A nanobody against an NHL repeat protein

A phenylalanine on one of the target's strands lies at the centre of this site, ringed by side chains from the starting nanobody. The target is an NHL repeat containing protein from Rotaria magnacalcarata, possibly just one domain of it. Every structure and binding verdict here is computed, not measured.

Target: MDNLRYLYVSDTGKYEVRKYQLKDKNGTLVAGGNGQGNGINQLHTPTYIYVDQQQNVYVSDSSNHRVMCCTQGAKQGSVIVGGNGSGAAANQFNGSGALNFDQHGNLYVVDFLNFRVQRFSLK

Starting nanobody: QVQLAESGGGLVQPGGSLRLSCSASGGIFIGSALGWYRQAPGKQRELVASIHDPGRVYTNYADSVKGRFTISRDNVEKRVYLEMNNLKPEDTAVYYCNALKNFDFYWGQGTQVTVSS

Computed backbone of the complex, before any changes:
Amino acid sequence: MDNLRYLYVSDTGKYEVRKYQLKDKNGTLVAGGNGQGNGINQLHTPTYIYVDQQQNVYVSDSSNHRVMCCTQGAKQGSVIVGGNGSGAAANQFNGSGALNFDQHGNLYVVDFLNFRVQRFSLK
Amino acid sequence: QVQLAESGGGLVQPGGSLRLSCSASGGIFIGSALGWYRQAPGKQRELVASIHDPGRVYTNYADSVKGRFTISRDNVEKRVYLEMNNLKPEDTAVYYCNALKNFDFYWGQGTQVTVSS
């Protein structure tokens, strides 16, 4: 097997996501890594991630009630959905959970304390 | 078969207390948000309380029950509880245990709570 694939690992204790090649013992920071917080370079409970074919990393930042997208090479993420405080409004989560995209590029995010799944059309 | 099973419902006087319990099969409990909904006759279901542990424990309560109801979970016995204190007639409803695992929803069969003199 040709072994140049990346492994992406979320680390809730370090508030970061890293990617690793087979021979890369330290990995490369791809999201967070600036302490626990709600800044665009920070994360709080980054348990769920999705990586697209362009290696953009989408992070469900559960305790900040938002989904971040971190493009390859960027020094900070952008909030793509949520980030408007915890709540039940259409632009809010109460704990963002698992996420995925359908074949049309719509983002689905579990909103676990509200017991719903929200769908977002992204550009 | 039944994947979520509620117990502890019954008839109680106003001001009284009840403790609801819900057992979950092992495949549903782990990794799930767990909660309680209630539905009074002729009304829509409402979320009463929810609990999830994605890295630390989080809870949520409907405004109508804050300070009176407490949700908790026992990860060893795979149970979720709702402790209901200072019950009022408006709390009368069928209470359903619920789980949300990834994108899948699970419901119990419900247990009746009646608060009446």

Numbering runs sequentially along each chain, with no antibody scheme. That phenylalanine is the target's Phe115, with Phe112 and Leu113 on a helix nearby. Each round changes the best design so far, which I call the template.

The first round puts threonine in place of the binder's Ser50, leucine in place of Tyr58, isoleucine in place of Thr59 and alanine in place of Leu100. Of the two, the template is the better predicted binder. In CDR2, Thr50 keeps serine's hydrogen bond to the backbone of the target's Leu113, but Leu58 cannot make tyrosine's bond to the target's Ser63. In CDR3, Ala100 trades the target's Val110 for Phe112. No single change can be blamed.

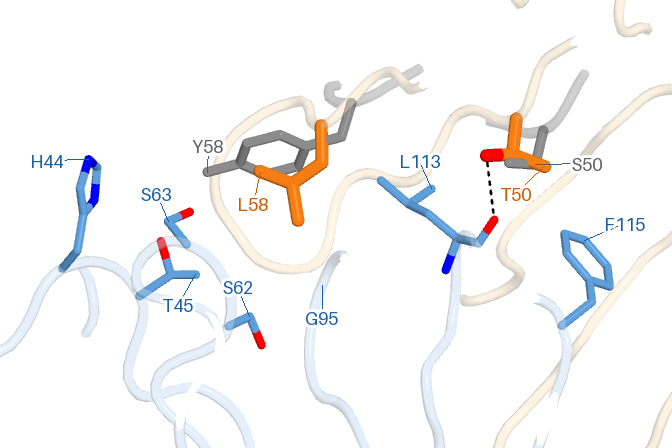
Leu58 and Thr50 near the target's Ser63, Leu113 and Phe115, with old side chains gray, new ones orange and target residues blue. These views use one predicted model apiece and draw its polar contacts as dashes; the text goes by what most predictions agree on, which may be fewer bonds.

Next comes valine alone in place of the binder's Leu100. Computed affinity declines relative to the template. Leucine rests against the target's Val110 and Phe115, and the shorter valine may fill that space less well here, though the variant has no reliable placement to check.

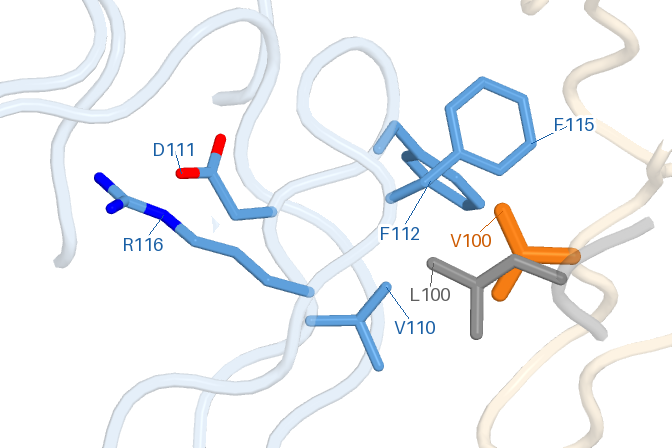
Valine in place of Leu100, beside the target's Val110, Phe112 and Phe115.

With tyrosine in place of the binder's Ser50, the variant is predicted to bind much more weakly. No dependable complex emerges. Serine tucks against the target's Leu113 and Phe115, where an aromatic ring probably has no room.

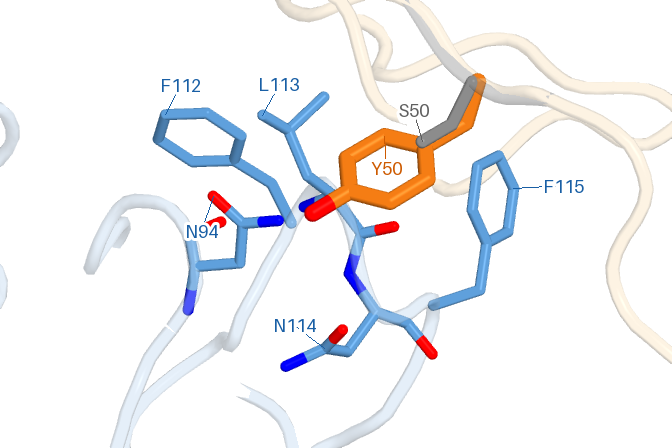
Tyrosine in place of Ser50, laid onto the template's pose by the target's Leu113 and Phe115.

Now the binder takes serine in place of Ala33, asparagine in place of Leu34, serine in place of Thr59 and tryptophan in place of Leu100. Modelling suggests that this greatly loosens binding, and leaves the pose uncertain. Ala33 in CDR1 and Leu100 both meet the target's phenylalanines, so added polarity or bulk could each be responsible.

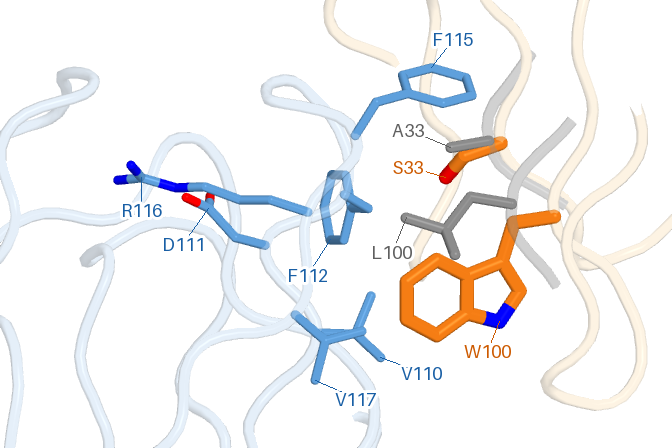
Trp100 and Ser33, laid onto the template's pose near the target's Phe112 and Phe115.

Swap in only phenylalanine in place of Leu100 and the nanobody ends up a far weaker predicted binder. It cannot be placed with confidence. Phenylalanine is hydrophobic too, so I suspect its rigid ring is too large for the space by the target's Val110 and Phe115.

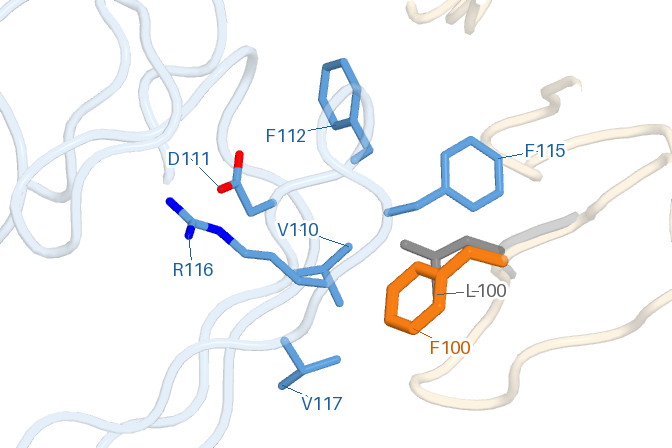
Phenylalanine in place of Leu100, laid onto the template's pose by the target's Val110 and Phe115.

The next round gives the binder valine in place of Leu34, glutamate in place of Pro54, tyrosine in place of Phe103 and serine in place of Phe105. The template is by far the better predicted binder, and the variant finds no settled pose. The two CDR3 phenylalanines cover the target's strands around Val110 and Val117, so losing one ring and making the other more polar may be costly, though neither effect is isolated.

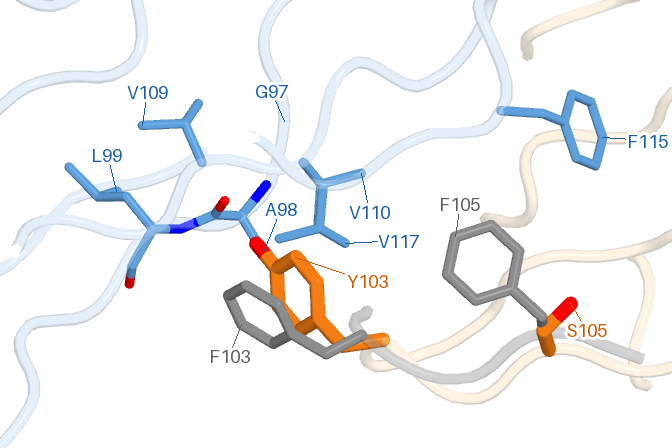
Tyr103 and Ser105, laid onto the template's pose near the target's Val110, Phe115 and Val117.

With proline in place of the binder's Gly35, computed affinity falls steeply. No trustworthy complex results. This CDR1 glycine only grazes the target's Phe115, so lost contact explains little; proline may distort the backbone or crowd the ring.

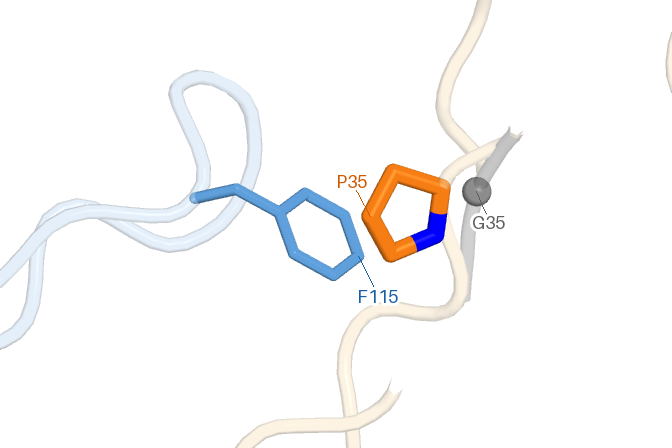
Proline in place of Gly35, laid onto the template's pose beside the target's Phe115.

Then comes isoleucine in place of Pro54, in the binder's CDR2. All told, the variant is predicted to bind more strongly, and it becomes the template. Proline touches the target's Phe112 and makes a backbone hydrogen bond to Thr47. Isoleucine gives these up and lies against the target's Thr45 and Thr47, whose methyl groups plausibly suit a branched hydrocarbon. The gain comes even though the binder's Asn60 slips off the target's Leu113.

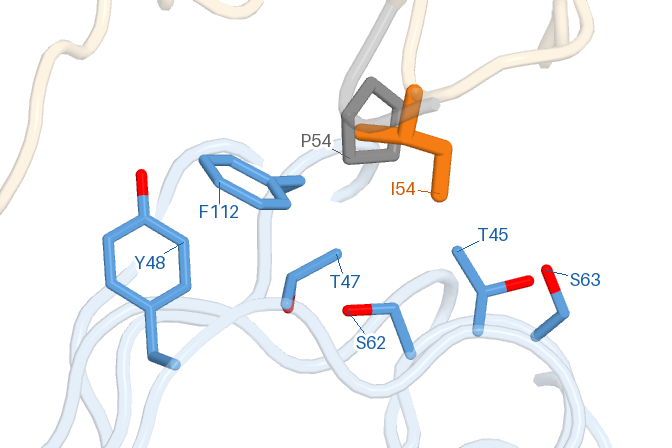
Isoleucine in place of Pro54, near the target's Thr45, Thr47 and Phe112.

On this template the binder receives histidine in place of Ala33, leucine in place of Thr59, lysine in place of Leu100 and isoleucine in place of Asn102. The model suggests much looser binding, with no clear pose. A larger residue against the target's Phe112 and a charge beside its Val110 and Phe115 are both plausible causes.

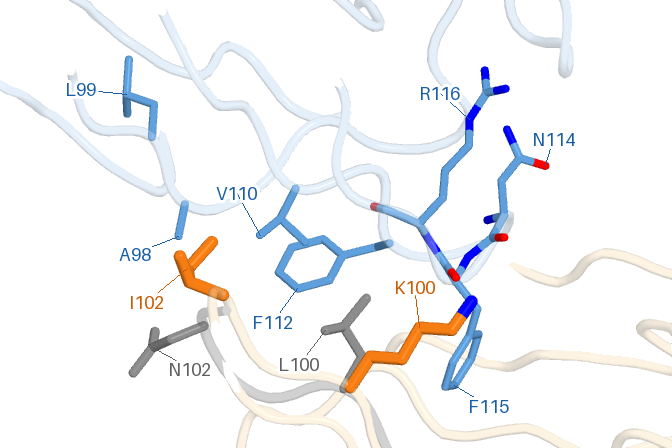
Ile102 and Lys100, laid onto the template's pose near the target's Ala98, Val110 and Phe115.

Put glutamine in place of Ile54 and the nanobody ends up a weaker predicted binder. Glutamine gains a hydrogen bond to the target's Ser62 but leaves Thr45 and Thr47. The polar bond apparently does not repay the lost packing.

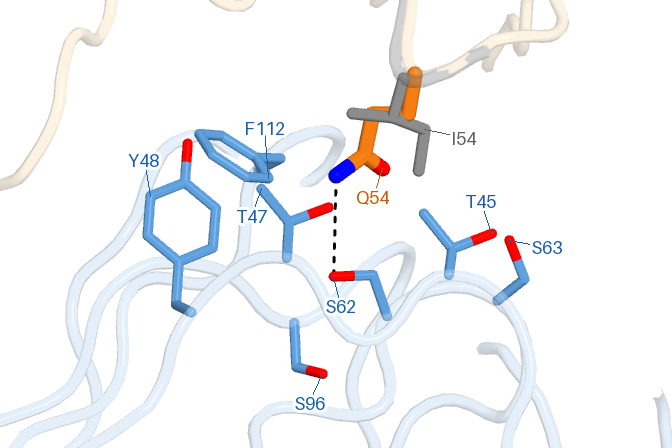
Glutamine in place of Ile54, near the target's Thr45, Thr47 and Ser62.

Next is leucine in place of the binder's Gly35. Of the two, the template is predicted to bind far better, and the variant's placement is unreliable. Taken with proline, this suggests little room for a side chain here, whether against the target's Phe115 or within the nanobody itself.

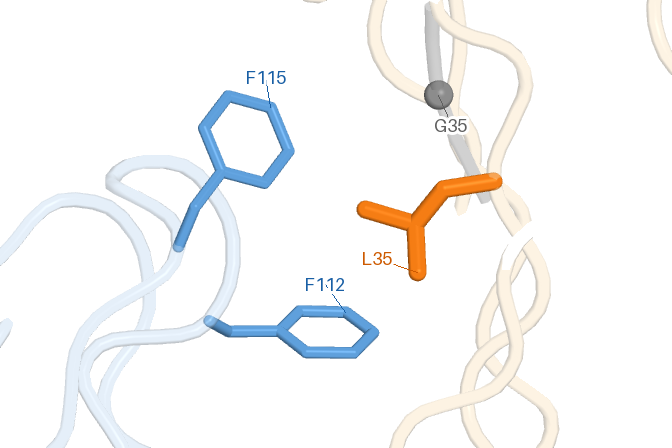
Leucine in place of Gly35, near the target's Phe112 and Phe115.

Another round gives the binder proline in place of Leu34, alanine in place of Ser50, valine in place of Thr59 and glycine in place of Phe103. Computed affinity drops sharply, and no convincing complex forms. Glycine removes the ring spanning the target's Ala98, Tyr108 and Val117, alanine removes the hydroxyl that bonds to its Leu113, and proline may strain the fold. Their shares cannot be separated.

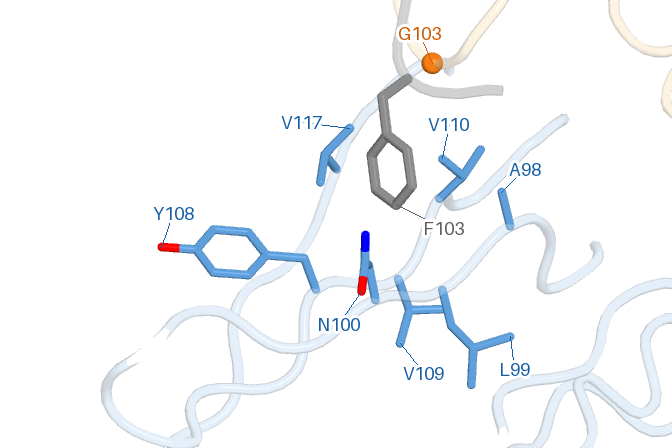
Glycine in place of Phe103, laid onto the template's pose by the target's Ala98, Tyr108 and Val117.

With aspartate in place of the binder's Ser50, the variant is expected to bind much more weakly. Its pose is unresolved. Aspartate is fairly small, but it would probably bury a charge against the target's Leu113 and Phe115, and it cannot donate a hydrogen bond as serine does.

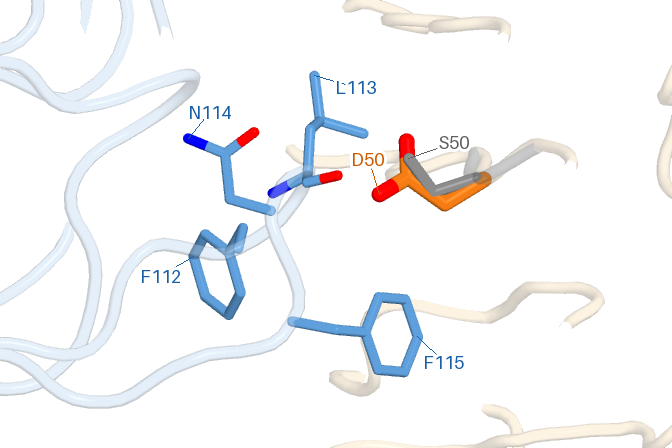
Aspartate in place of Ser50, laid onto the template's pose by the target's Leu113 and Phe115.

Now the binder takes alanine in place of Gly31, leucine in place of Ser50, aspartate in place of His52 and tryptophan in place of Leu100. Modelling points to greatly loosened binding, without a credible pose. The set enlarges positions 50 and 100, both seemingly cramped, and puts a charge where histidine meets the target's Phe112. Any of these could contribute.

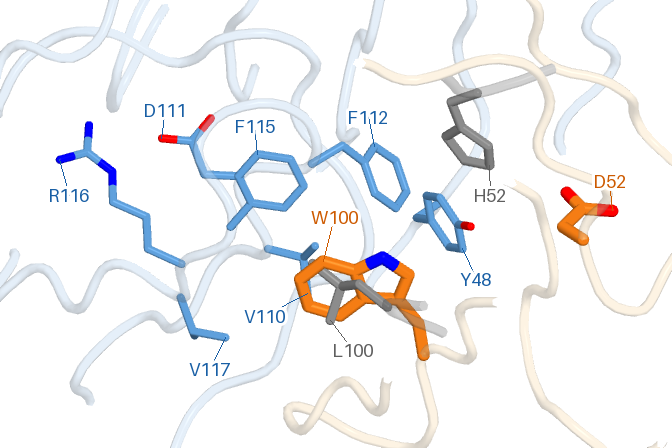
Trp100 and Asp52 near the target's Val110, Phe112 and Phe115.

Swap in tryptophan in place of His52 and the nanobody ends up a stronger predicted binder, so this becomes the template. Histidine in CDR2 leans only on the target's Phe112. The indole keeps that contact and extends to the target's Ser62, Gly95 and Leu113, while the binder's Leu100 also reaches Phe112. The larger ring seems to cover surface that histidine leaves open.

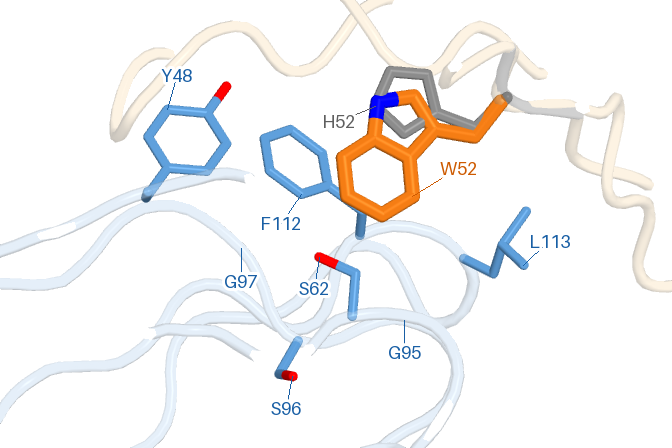
Tryptophan in place of His52, among the target's Ser62, Gly95, Phe112 and Leu113.

Next comes tyrosine alone in place of the binder's Phe103. Between the two, the prediction favors the template. The hydroxyl bonds to the backbone of the target's Leu99 and Asn100, but the ring no longer sits against the target's Asn100 and Tyr108, and the framework's Leu47 leaves the target's Phe115. Satisfying the hydroxyl may cost the ring its best seat.

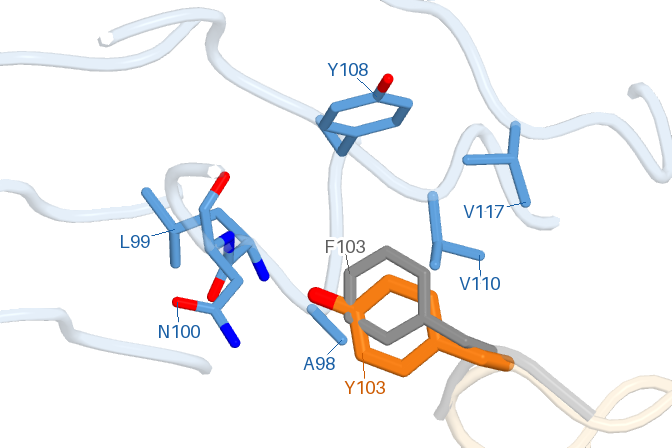
Tyrosine in place of Phe103, by the target's Leu99, Asn100 and Tyr108.

With isoleucine in place of the binder's Phe105, computed affinity declines. Phenylalanine lies across the target's Phe115, Arg116 and Val117, whereas isoleucine merely brushes Phe115. The binder's Leu47 also loses the target's Asn114 and Phe115. This position seems to need the ring's reach as well as its hydrophobicity.

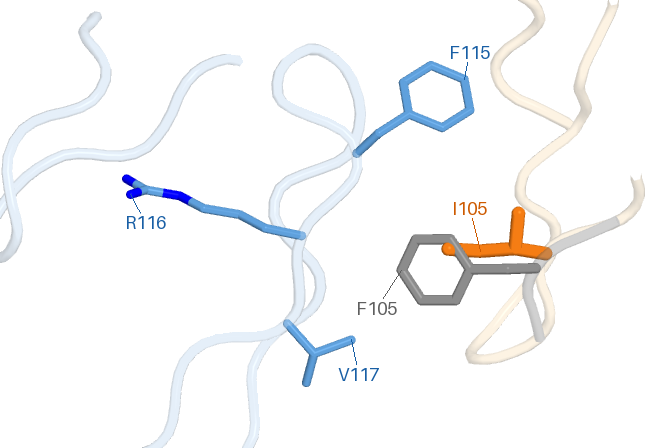
Isoleucine in place of Phe105, beside the target's Phe115, Arg116 and Val117.

The following round gives the binder phenylalanine in place of Leu34, tyrosine in place of Arg56, leucine in place of Tyr58 and valine in place of Leu100. All told, the variant is predicted to bind more strongly, and the whole set enters the template. Arg56 has no steady partner, while Tyr56 settles against the target's His44 and Ser63. Leu58 exchanges a hydrogen bond for packing against the target's Ser63 and Leu113. Val100 keeps the target's Phe112 and Phe115 but releases Val110, and Phe34 stays marginal.

Elsewhere, the binder's Asn102 gains a backbone bond to the target's Tyr48, while a few contacts around the target's Leu113, Asn114 and Arg116 go. Tyr56 is a tempting explanation, but it is never tested alone. Val100 and Leu58 both appear in earlier, lower-ranked variants, so they either depend on context or are carried by the other changes.

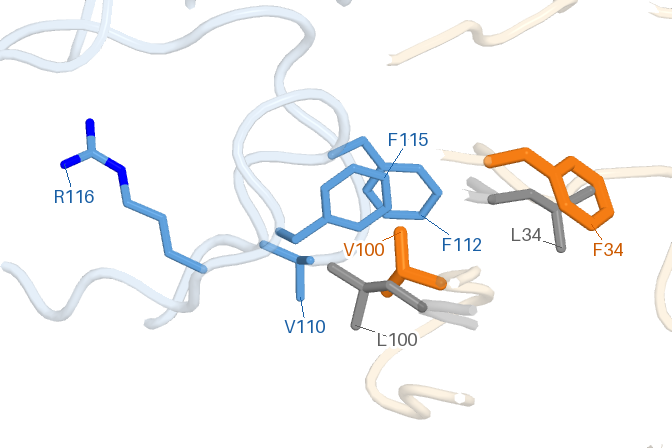
Val100 and Phe34 near the target's Val110, Phe112 and Phe115.

Then the binder takes asparagine in place of Ala33, leucine in place of Ile51, methionine in place of Val100 and serine in place of Asn102. The model suggests far looser binding, and the pose is in doubt. Asn33 and Met100 may crowd the target's Phe112, and Ser102 may be too short to keep asparagine's side-chain bond to its Tyr48. None is isolated.

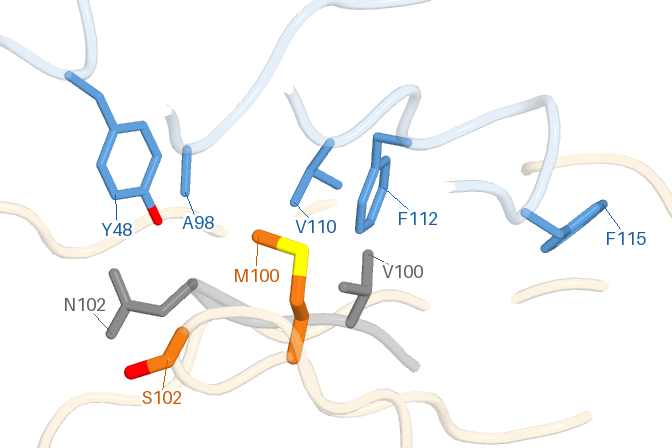
Met100 and Ser102, laid onto the template's pose near the target's Tyr48, Phe112 and Phe115.

The best design overall therefore carries Phe34, Trp52, Ile54, Tyr56, Leu58 and Val100. It is predicted to bind far better than the starting nanobody, with a confidently modelled interface.

Final nanobody: QVQLAESGGGLVQPGGSLRLSCSASGGIFIGSAFGWYRQAPGKQRELVASIWDIGYVLTNYADSVKGRFTISRDNVEKRVYLEMNNLKPEDTAVYYCNAVKNFDFYWGQGTQVTVSS

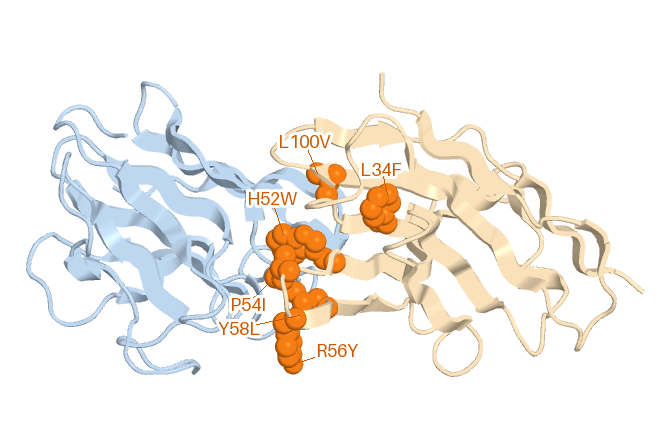
The whole final complex, with the target pale blue, the binder pale orange and side chains that differ from the start as orange spheres.

For this target, the predictions favor a close, mostly hydrophobic fit around its Phe112, Leu113 and Phe115. There the binder does best with small residues, namely Gly35, Ser50 with its bond to the target's backbone and, on weaker evidence, Ala33, along with leucine or, in the final context, valine at 100. The target's strands call for phenylalanine at binder positions 103 and 105. The room to grow is in CDR2, with tryptophan at 52, isoleucine at 54 against the target's threonines, and possibly tyrosine at 56 with leucine at 58. The models argue against bulk or charge at binder position 50, proline or leucine at 35, aromatic rings at 100, and trading packing for hydrogen bonds at 54 or 103.